# Shaping a minibinder for a DUF1508 domain

A tyrosine sits in a loop of our target, the only aromatic residue in a site otherwise rich in prolines and charged side chains. The target is a DUF1508 domain-containing protein from Bacteroidota, and our binder is a helical miniprotein of 84 residues. Every structure and every shift in binding here comes from prediction, not measurement.

Target sequence: MNYPKFQLLRSSNSQYYFVLRSKGNGEVILKASETYTTKQNCNSAIDSVRINAPYDSRYTKKDSLSNYTFNLKAANGQILSNSESYTSSSARDNGIEAVKRDAPGAPVEDLT

Starting binder: MSKYKSRKELVKKAREAGKELIEIDPFDPELIDYYMMVGYFIKLLVEEPEKFSKKQLRVFENTLMNLIDMVEELKEEKRKKLAQ

Binder helix 2 lies against target I51, P54, Y55 and R58. Helix 3 reaches target D47, R50 and I51, along with the target loop from P104 to P107. The starting design is our first running best, and all changes are in the binder.

## F41R, K55S and F60Y

Together, F41R, K55S and F60Y are predicted to diminish binding sharply. Beforehand, F41 on helix 2 rests on target R50, I51 and P104, while K55 and F60 on helix 3 meet the target's P104–P107 loop. Afterward, the binder has no reliable placement, so we cannot trace the loss to any one change.

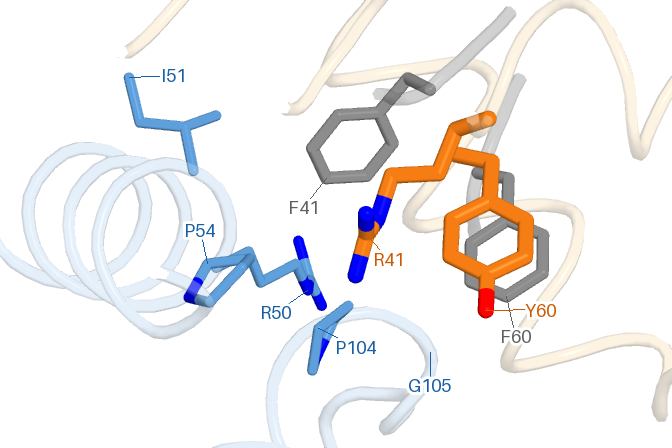
F41R and F60Y laid onto the earlier pose, with old side chains gray, new ones orange, and target residues including I51 and P104 blue. Dashes in these pictures mark polar contacts in a single prediction; the description keeps to bonds found in a majority of the models.

## F60L and N62R

With F60L and N62R, both on helix 3, predicted affinity is higher. Leucine keeps the ring's contacts with target P104 and G105, while position 62 has no steady partner before or after. Binder Q56 now reaches target G105, and binder Y40 leaves target P104. Perhaps the smaller leucine lets the helix settle against the loop. Both changes carry forward.

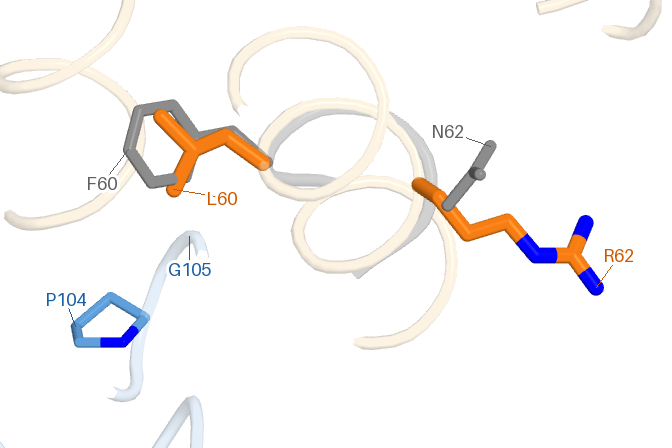
F60L and N62R, with target P104 and G105.

## V59L and L67M

V59L and L67M make predicted binding much weaker. On helix 3, V59 nestles among target R50, G105, A106 and P107, and L67 touches target I51. The variant cannot be placed with confidence. Both new residues remain hydrophobic, which suggests a problem of shape.

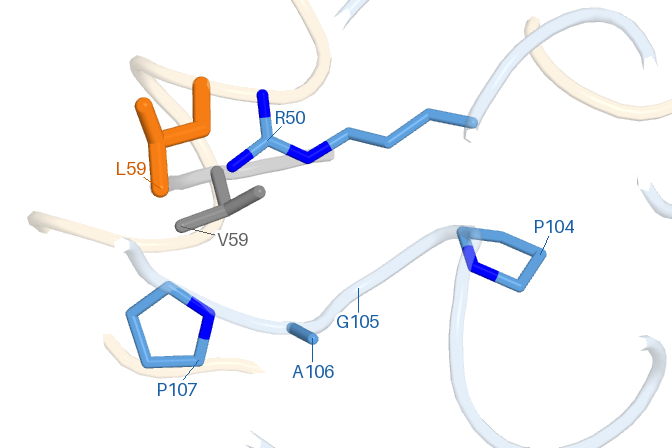
V59L beside target R50 and P104–P107.

## K55E

K55E alone is predicted to boost binding. Both side chains lie against target P107 from helix 3, so the contacts do not explain the gain. Possibly a negative charge suits a site bearing several arginines and lysines. E55 joins the running best.

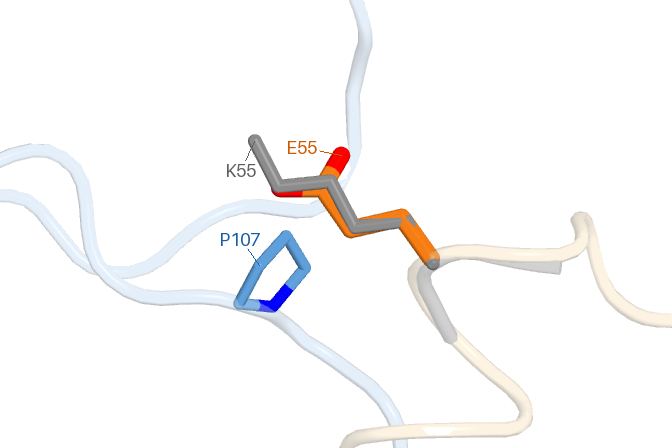
K55E beside target P107.

## P49R and F52Y

After P49R in helix 2 and F52Y in the following loop, predicted affinity decreases. Neither position holds a steady target contact in either design, although binder T63 trades target R50 for I51. The effect may be indirect, through the turn between the helices. We keep neither change.

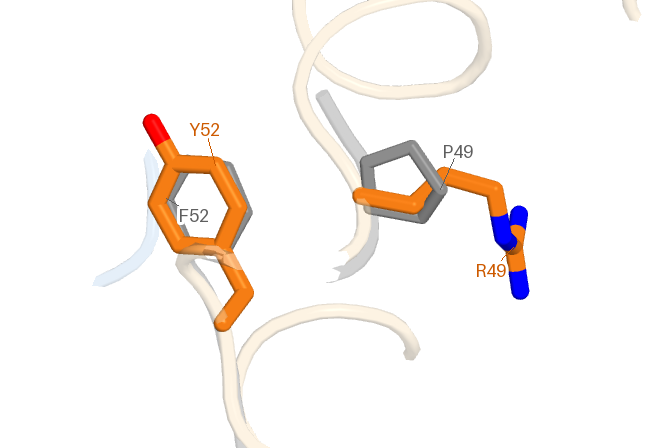
P49R and F52Y, with no target residue near enough to draw.

## I24L, L31N and M36L

The trio I24L, L31N and M36L is predicted to be helpful. Positions 24 on helix 1 and 31 on helix 2 have no stable target partner either way. At position 36, also on helix 2, leucine retains a backbone hydrogen bond with target Y55 but gives up methionine's packing there. These contacts leave the gain unexplained. All three changes enter the running best.

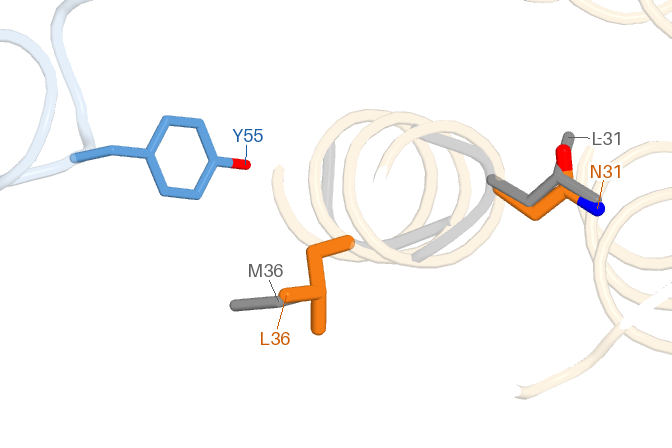
M36L and L31N, with target Y55.

## D33R, L36Y and Y40I

With D33R, L36Y and Y40I on helix 2, predicted affinity is far lower. The binder adopts a different pose, losing D33's salt bridge to target R58, L36's hydrogen bond to target Y55 and Y40's contact with target P54. None of the replacements finds a steady partner. Repulsion between the two arginines may contribute, and we set the variant aside.

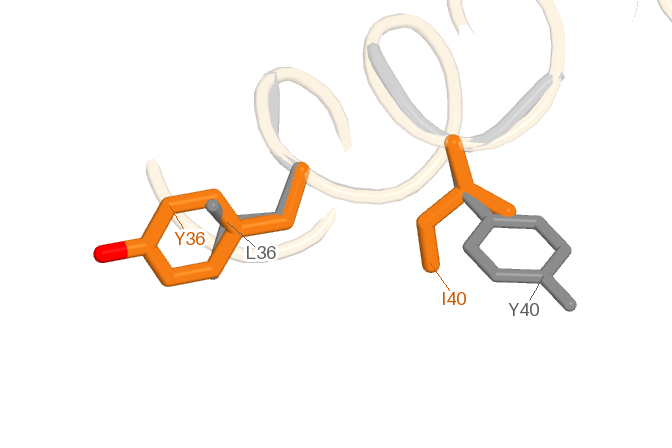
Y40I and L36Y, with the old binder laid onto the new pose and no target residue near enough to draw.

## E55S, V59F and L67A

E55S, V59F and L67A are predicted to be very harmful. The original helix 3 residues meet target P107, the surface between target R50 and the loop, and target I51, respectively. No trustworthy pose emerges for the variant. Phenylalanine may crowd valine's niche, while alanine may fall short of its partner.

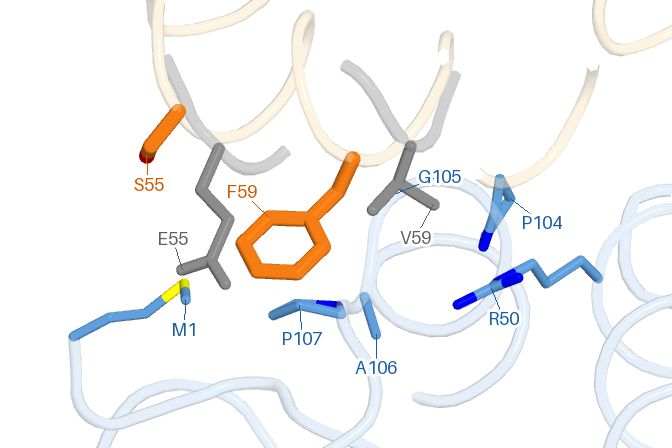
V59F and E55S, with target residues including R50 and P104–P107.

## L36M and L60Y

For L36M with L60Y, predicted binding is weaker. Methionine leans on target Y55 without the backbone hydrogen bond, and tyrosine still covers target P104 and G105. Binder Q56 loses target G105 as binder Y40 regains target P104. That reverses the shift we saw when leucine arrived at position 60, hinting that a ring there seats the binder differently. Both leucines stay.

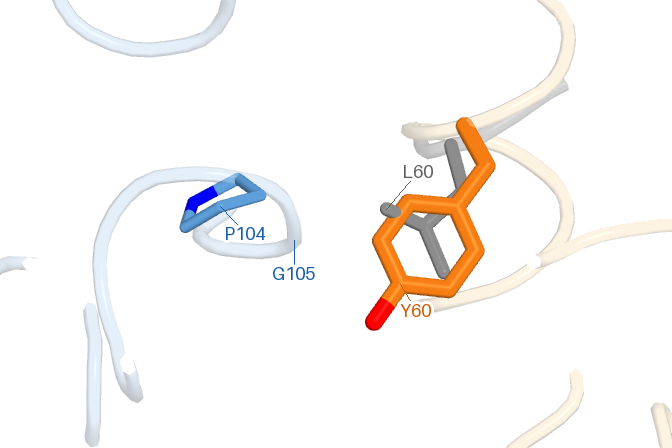
L60Y against target P104 and G105.

## L36W, Q56N and T63Q

Under L36W, Q56N and T63Q, predicted affinity decreases steeply. In the running best, L36 bonds through the backbone with target Y55, Q56 touches target G105, and T63 only grazes target R50, I51 and P104. The variant's placement is too uncertain to read, though added bulk at 36 or 63 could hold the surfaces apart.

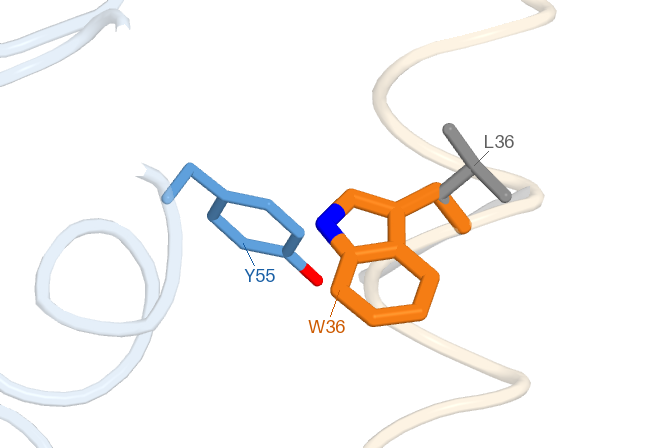
L36W laid onto the earlier pose, near target Y55.

## D33G, Y40I and E55D

D33G, Y40I and E55D are predicted to diminish binding greatly. The old side chains engage target R58, P54 and P107, respectively, and the new ones yield no dependable complex. Glycine cannot form a salt bridge and may loosen helix 2, but its share of the loss is unknown.

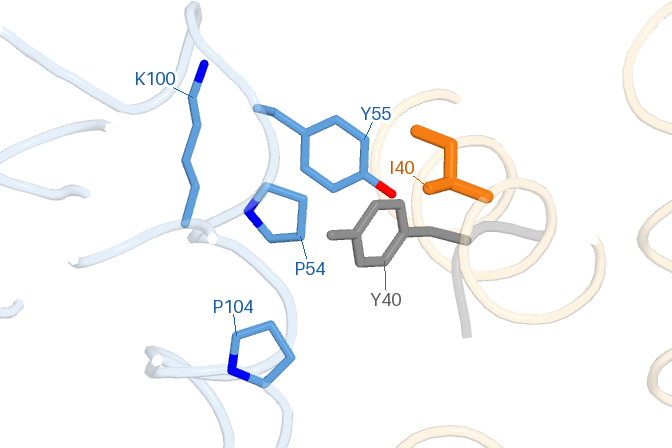
Y40I laid onto the earlier pose, near target P54, Y55, K100 and P104.

## L67F

By itself, L67F makes predicted binding far weaker. Leucine rests on target I51, whereas phenylalanine finds no steady contact, and binder M70, further along helix 3, loses that isoleucine too. Binder E30, D33 and Y34 gain packing with target A75, R58 and I51, respectively. The rigid ring probably fits poorly and shifts the binder, so L67 stays.

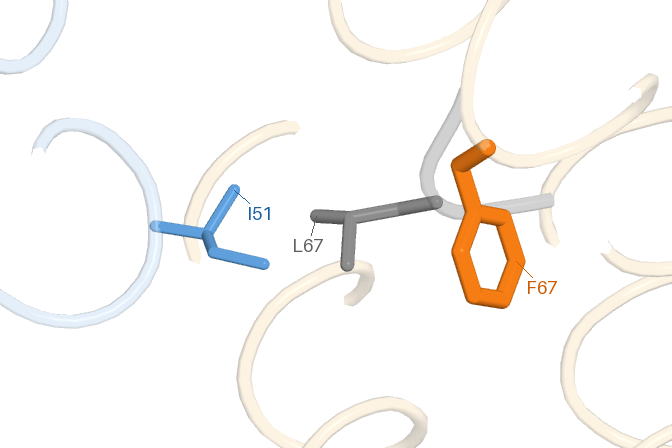
L67F beside target I51.

## Y40L, F41W and L67Q

Combining Y40L, F41W and L67Q leaves predicted affinity much lower. L40 keeps target P54, and W41 keeps target P104 while exchanging I51 for R50 and P54. Q67 merely brushes target I51. Binder L36 and M37 lose contacts with target Y55, and binder N66 loses its hydrogen bond to target D47. Poorer cover of the isoleucine is one plausible cause.

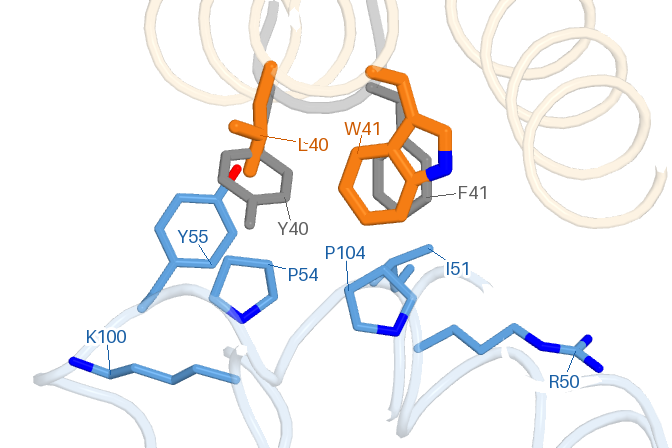
F41W and Y40L, with target residues including R50, I51, P54 and P104.

## R62K

R62K is predicted to be harmless, with binding about unchanged. It preserves the positive charge at a helix 3 position where neither residue steadily touches the target. The running best retains R62.

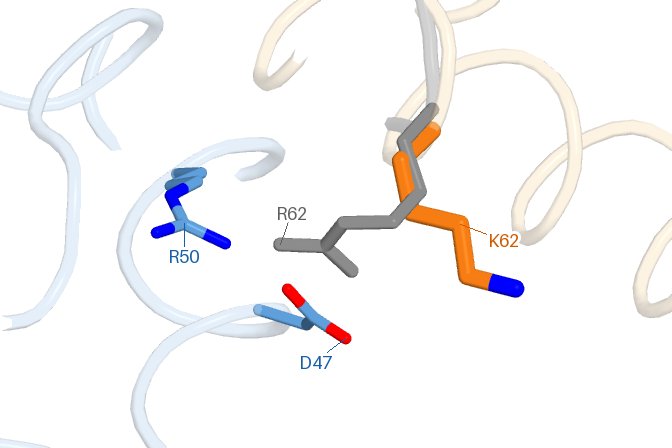
R62K, with target D47 and R50.

## D33Q, M37V and F41Y

With D33Q, M37V and F41Y on helix 2, predicted affinity is lower. Q33 replaces the salt bridge to target R58 with a hydrogen bond, V37 still touches target I51 and Y55, and both add backbone hydrogen bonds with that tyrosine. Y41 keeps target P104 but trades I51 for a hydrogen bond to the R50 backbone. Binder N66 also loses target D47. The new polar bonds apparently do not repay these losses.

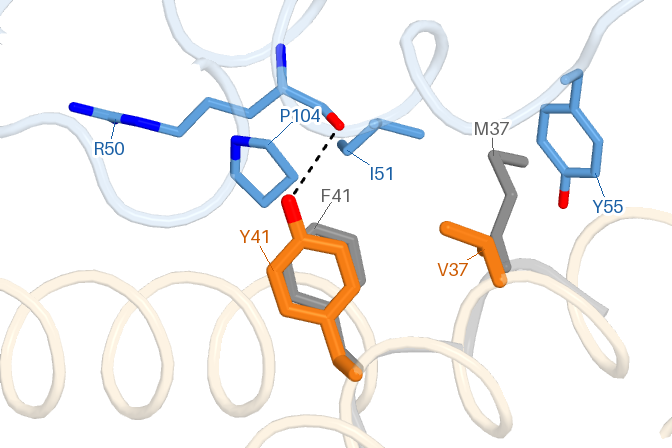
F41Y and M37V among target R50, I51, Y55 and P104.

## Y40W, F41Q and N66H

Y40W, F41Q and N66H are predicted to be strongly harmful. W40 stays on target P54, but Q41 only skims the surface where phenylalanine covered target I51 and P104, and H66 lacks the hydrogen bond to target D47. Binder L36, L44 and T63 gain packing, while binder M70 loses target I51. A polar glutamine seems a poor match for this nonpolar patch.

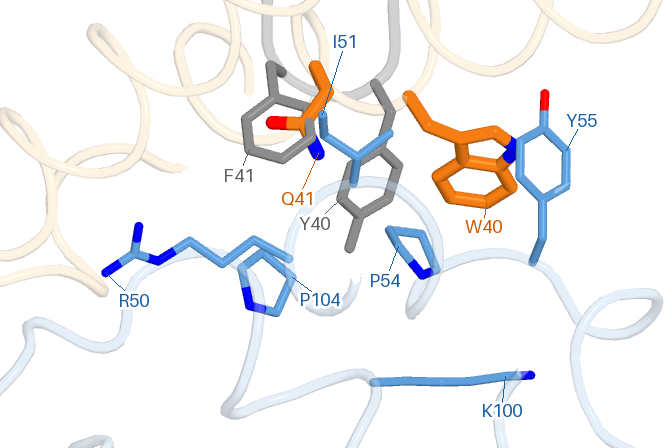
F41Q and Y40W, with target residues including I51, P54 and P104.

## F41R and L60F

The pair F41R and L60F is predicted to diminish binding. Arginine swaps packing on target I51 and P104 for hydrogen bonds to target Y55 and the R50 backbone. F60 keeps target P104 and G105, but binder Q56 again loses G105. Binder L36 also loses its bond to target Y55, and binder M70 leaves target I51. Either change could be responsible.

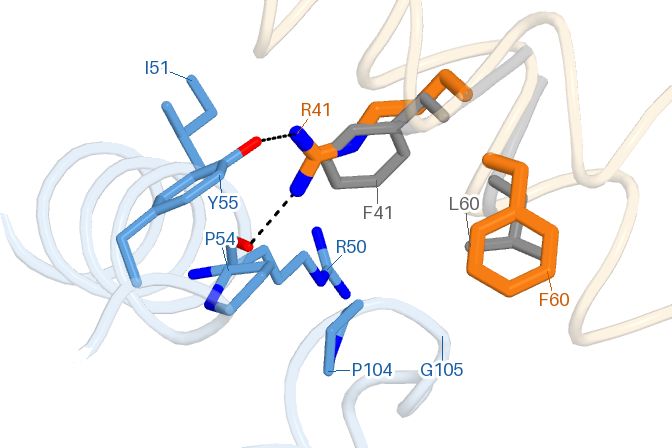
F41R and L60F, with target residues including R50, I51, Y55 and P104.

## F41V, L44F and E55N

Given F41V, L44F and E55N, predicted binding is much weaker. Beforehand, F41 spans target I51 and P104, its helix 2 neighbour L44 just reaches that proline, and E55 meets target P107. The variant has no convincing pose, so we can only suspect that valine is too short to span the patch.

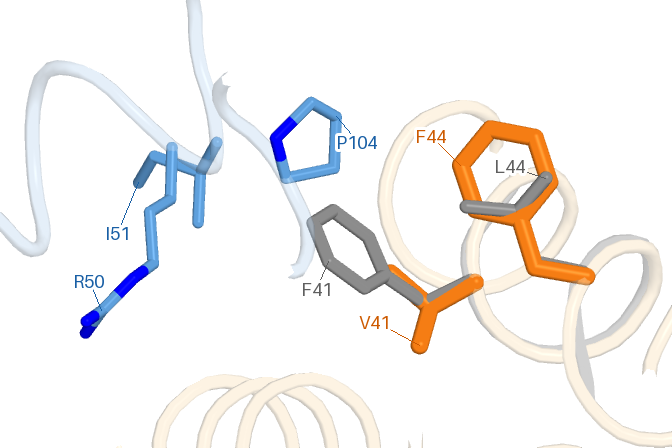
F41V and L44F laid onto the earlier pose, near target R50, I51 and P104.

## What this target wants

The overall best carries I24L, L31N, M36L, K55E, F60L and N62R, and its predicted affinity is far higher than the starting design's. The modelled interface is a confident one.

Final binder: MSKYKSRKELVKKAREAGKELIELDPFDPENIDYYLMVGYFIKLLVEEPEKFSKEQLRVLERTLMNLIDMVEELKEEKRKKLAQ

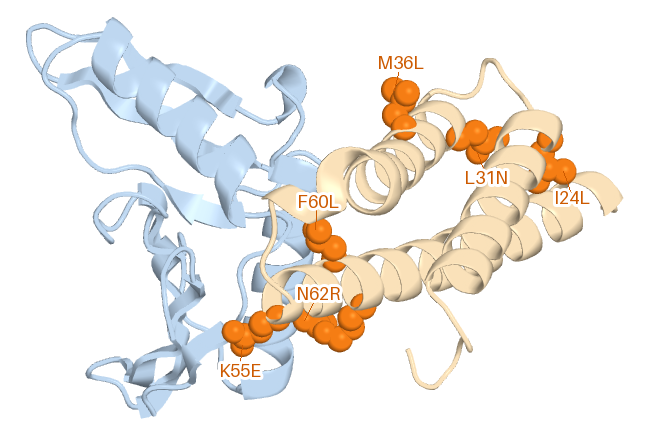
The whole final complex, with the target pale blue, the binder pale orange, and side chains that differ from the start as orange spheres.

The predictions favor close hydrophobic cover of target I51 by binder M37, F41, L67 and M70, with binder Y40 on target P54. Along the target's P104–P107 loop, they favor compact V59, aliphatic L60 and glutamate over lysine at 55, with Q56 alongside. Polar contacts complete the interface: binder D33 pairs with target R58, binder N66 bonds to target D47, and binder L36 has a backbone hydrogen bond with target Y55. Position 62 accepts arginine or lysine.

The clearest thing to avoid is phenylalanine at 67, which was tested alone. The predictions also lean against replacing D33, Y40 or F41, enlarging V59, or putting a ring at 60, although those changes always came with others. On this surface, they appear to reward a snug fit more than extra bulk or extra hydrogen bonds.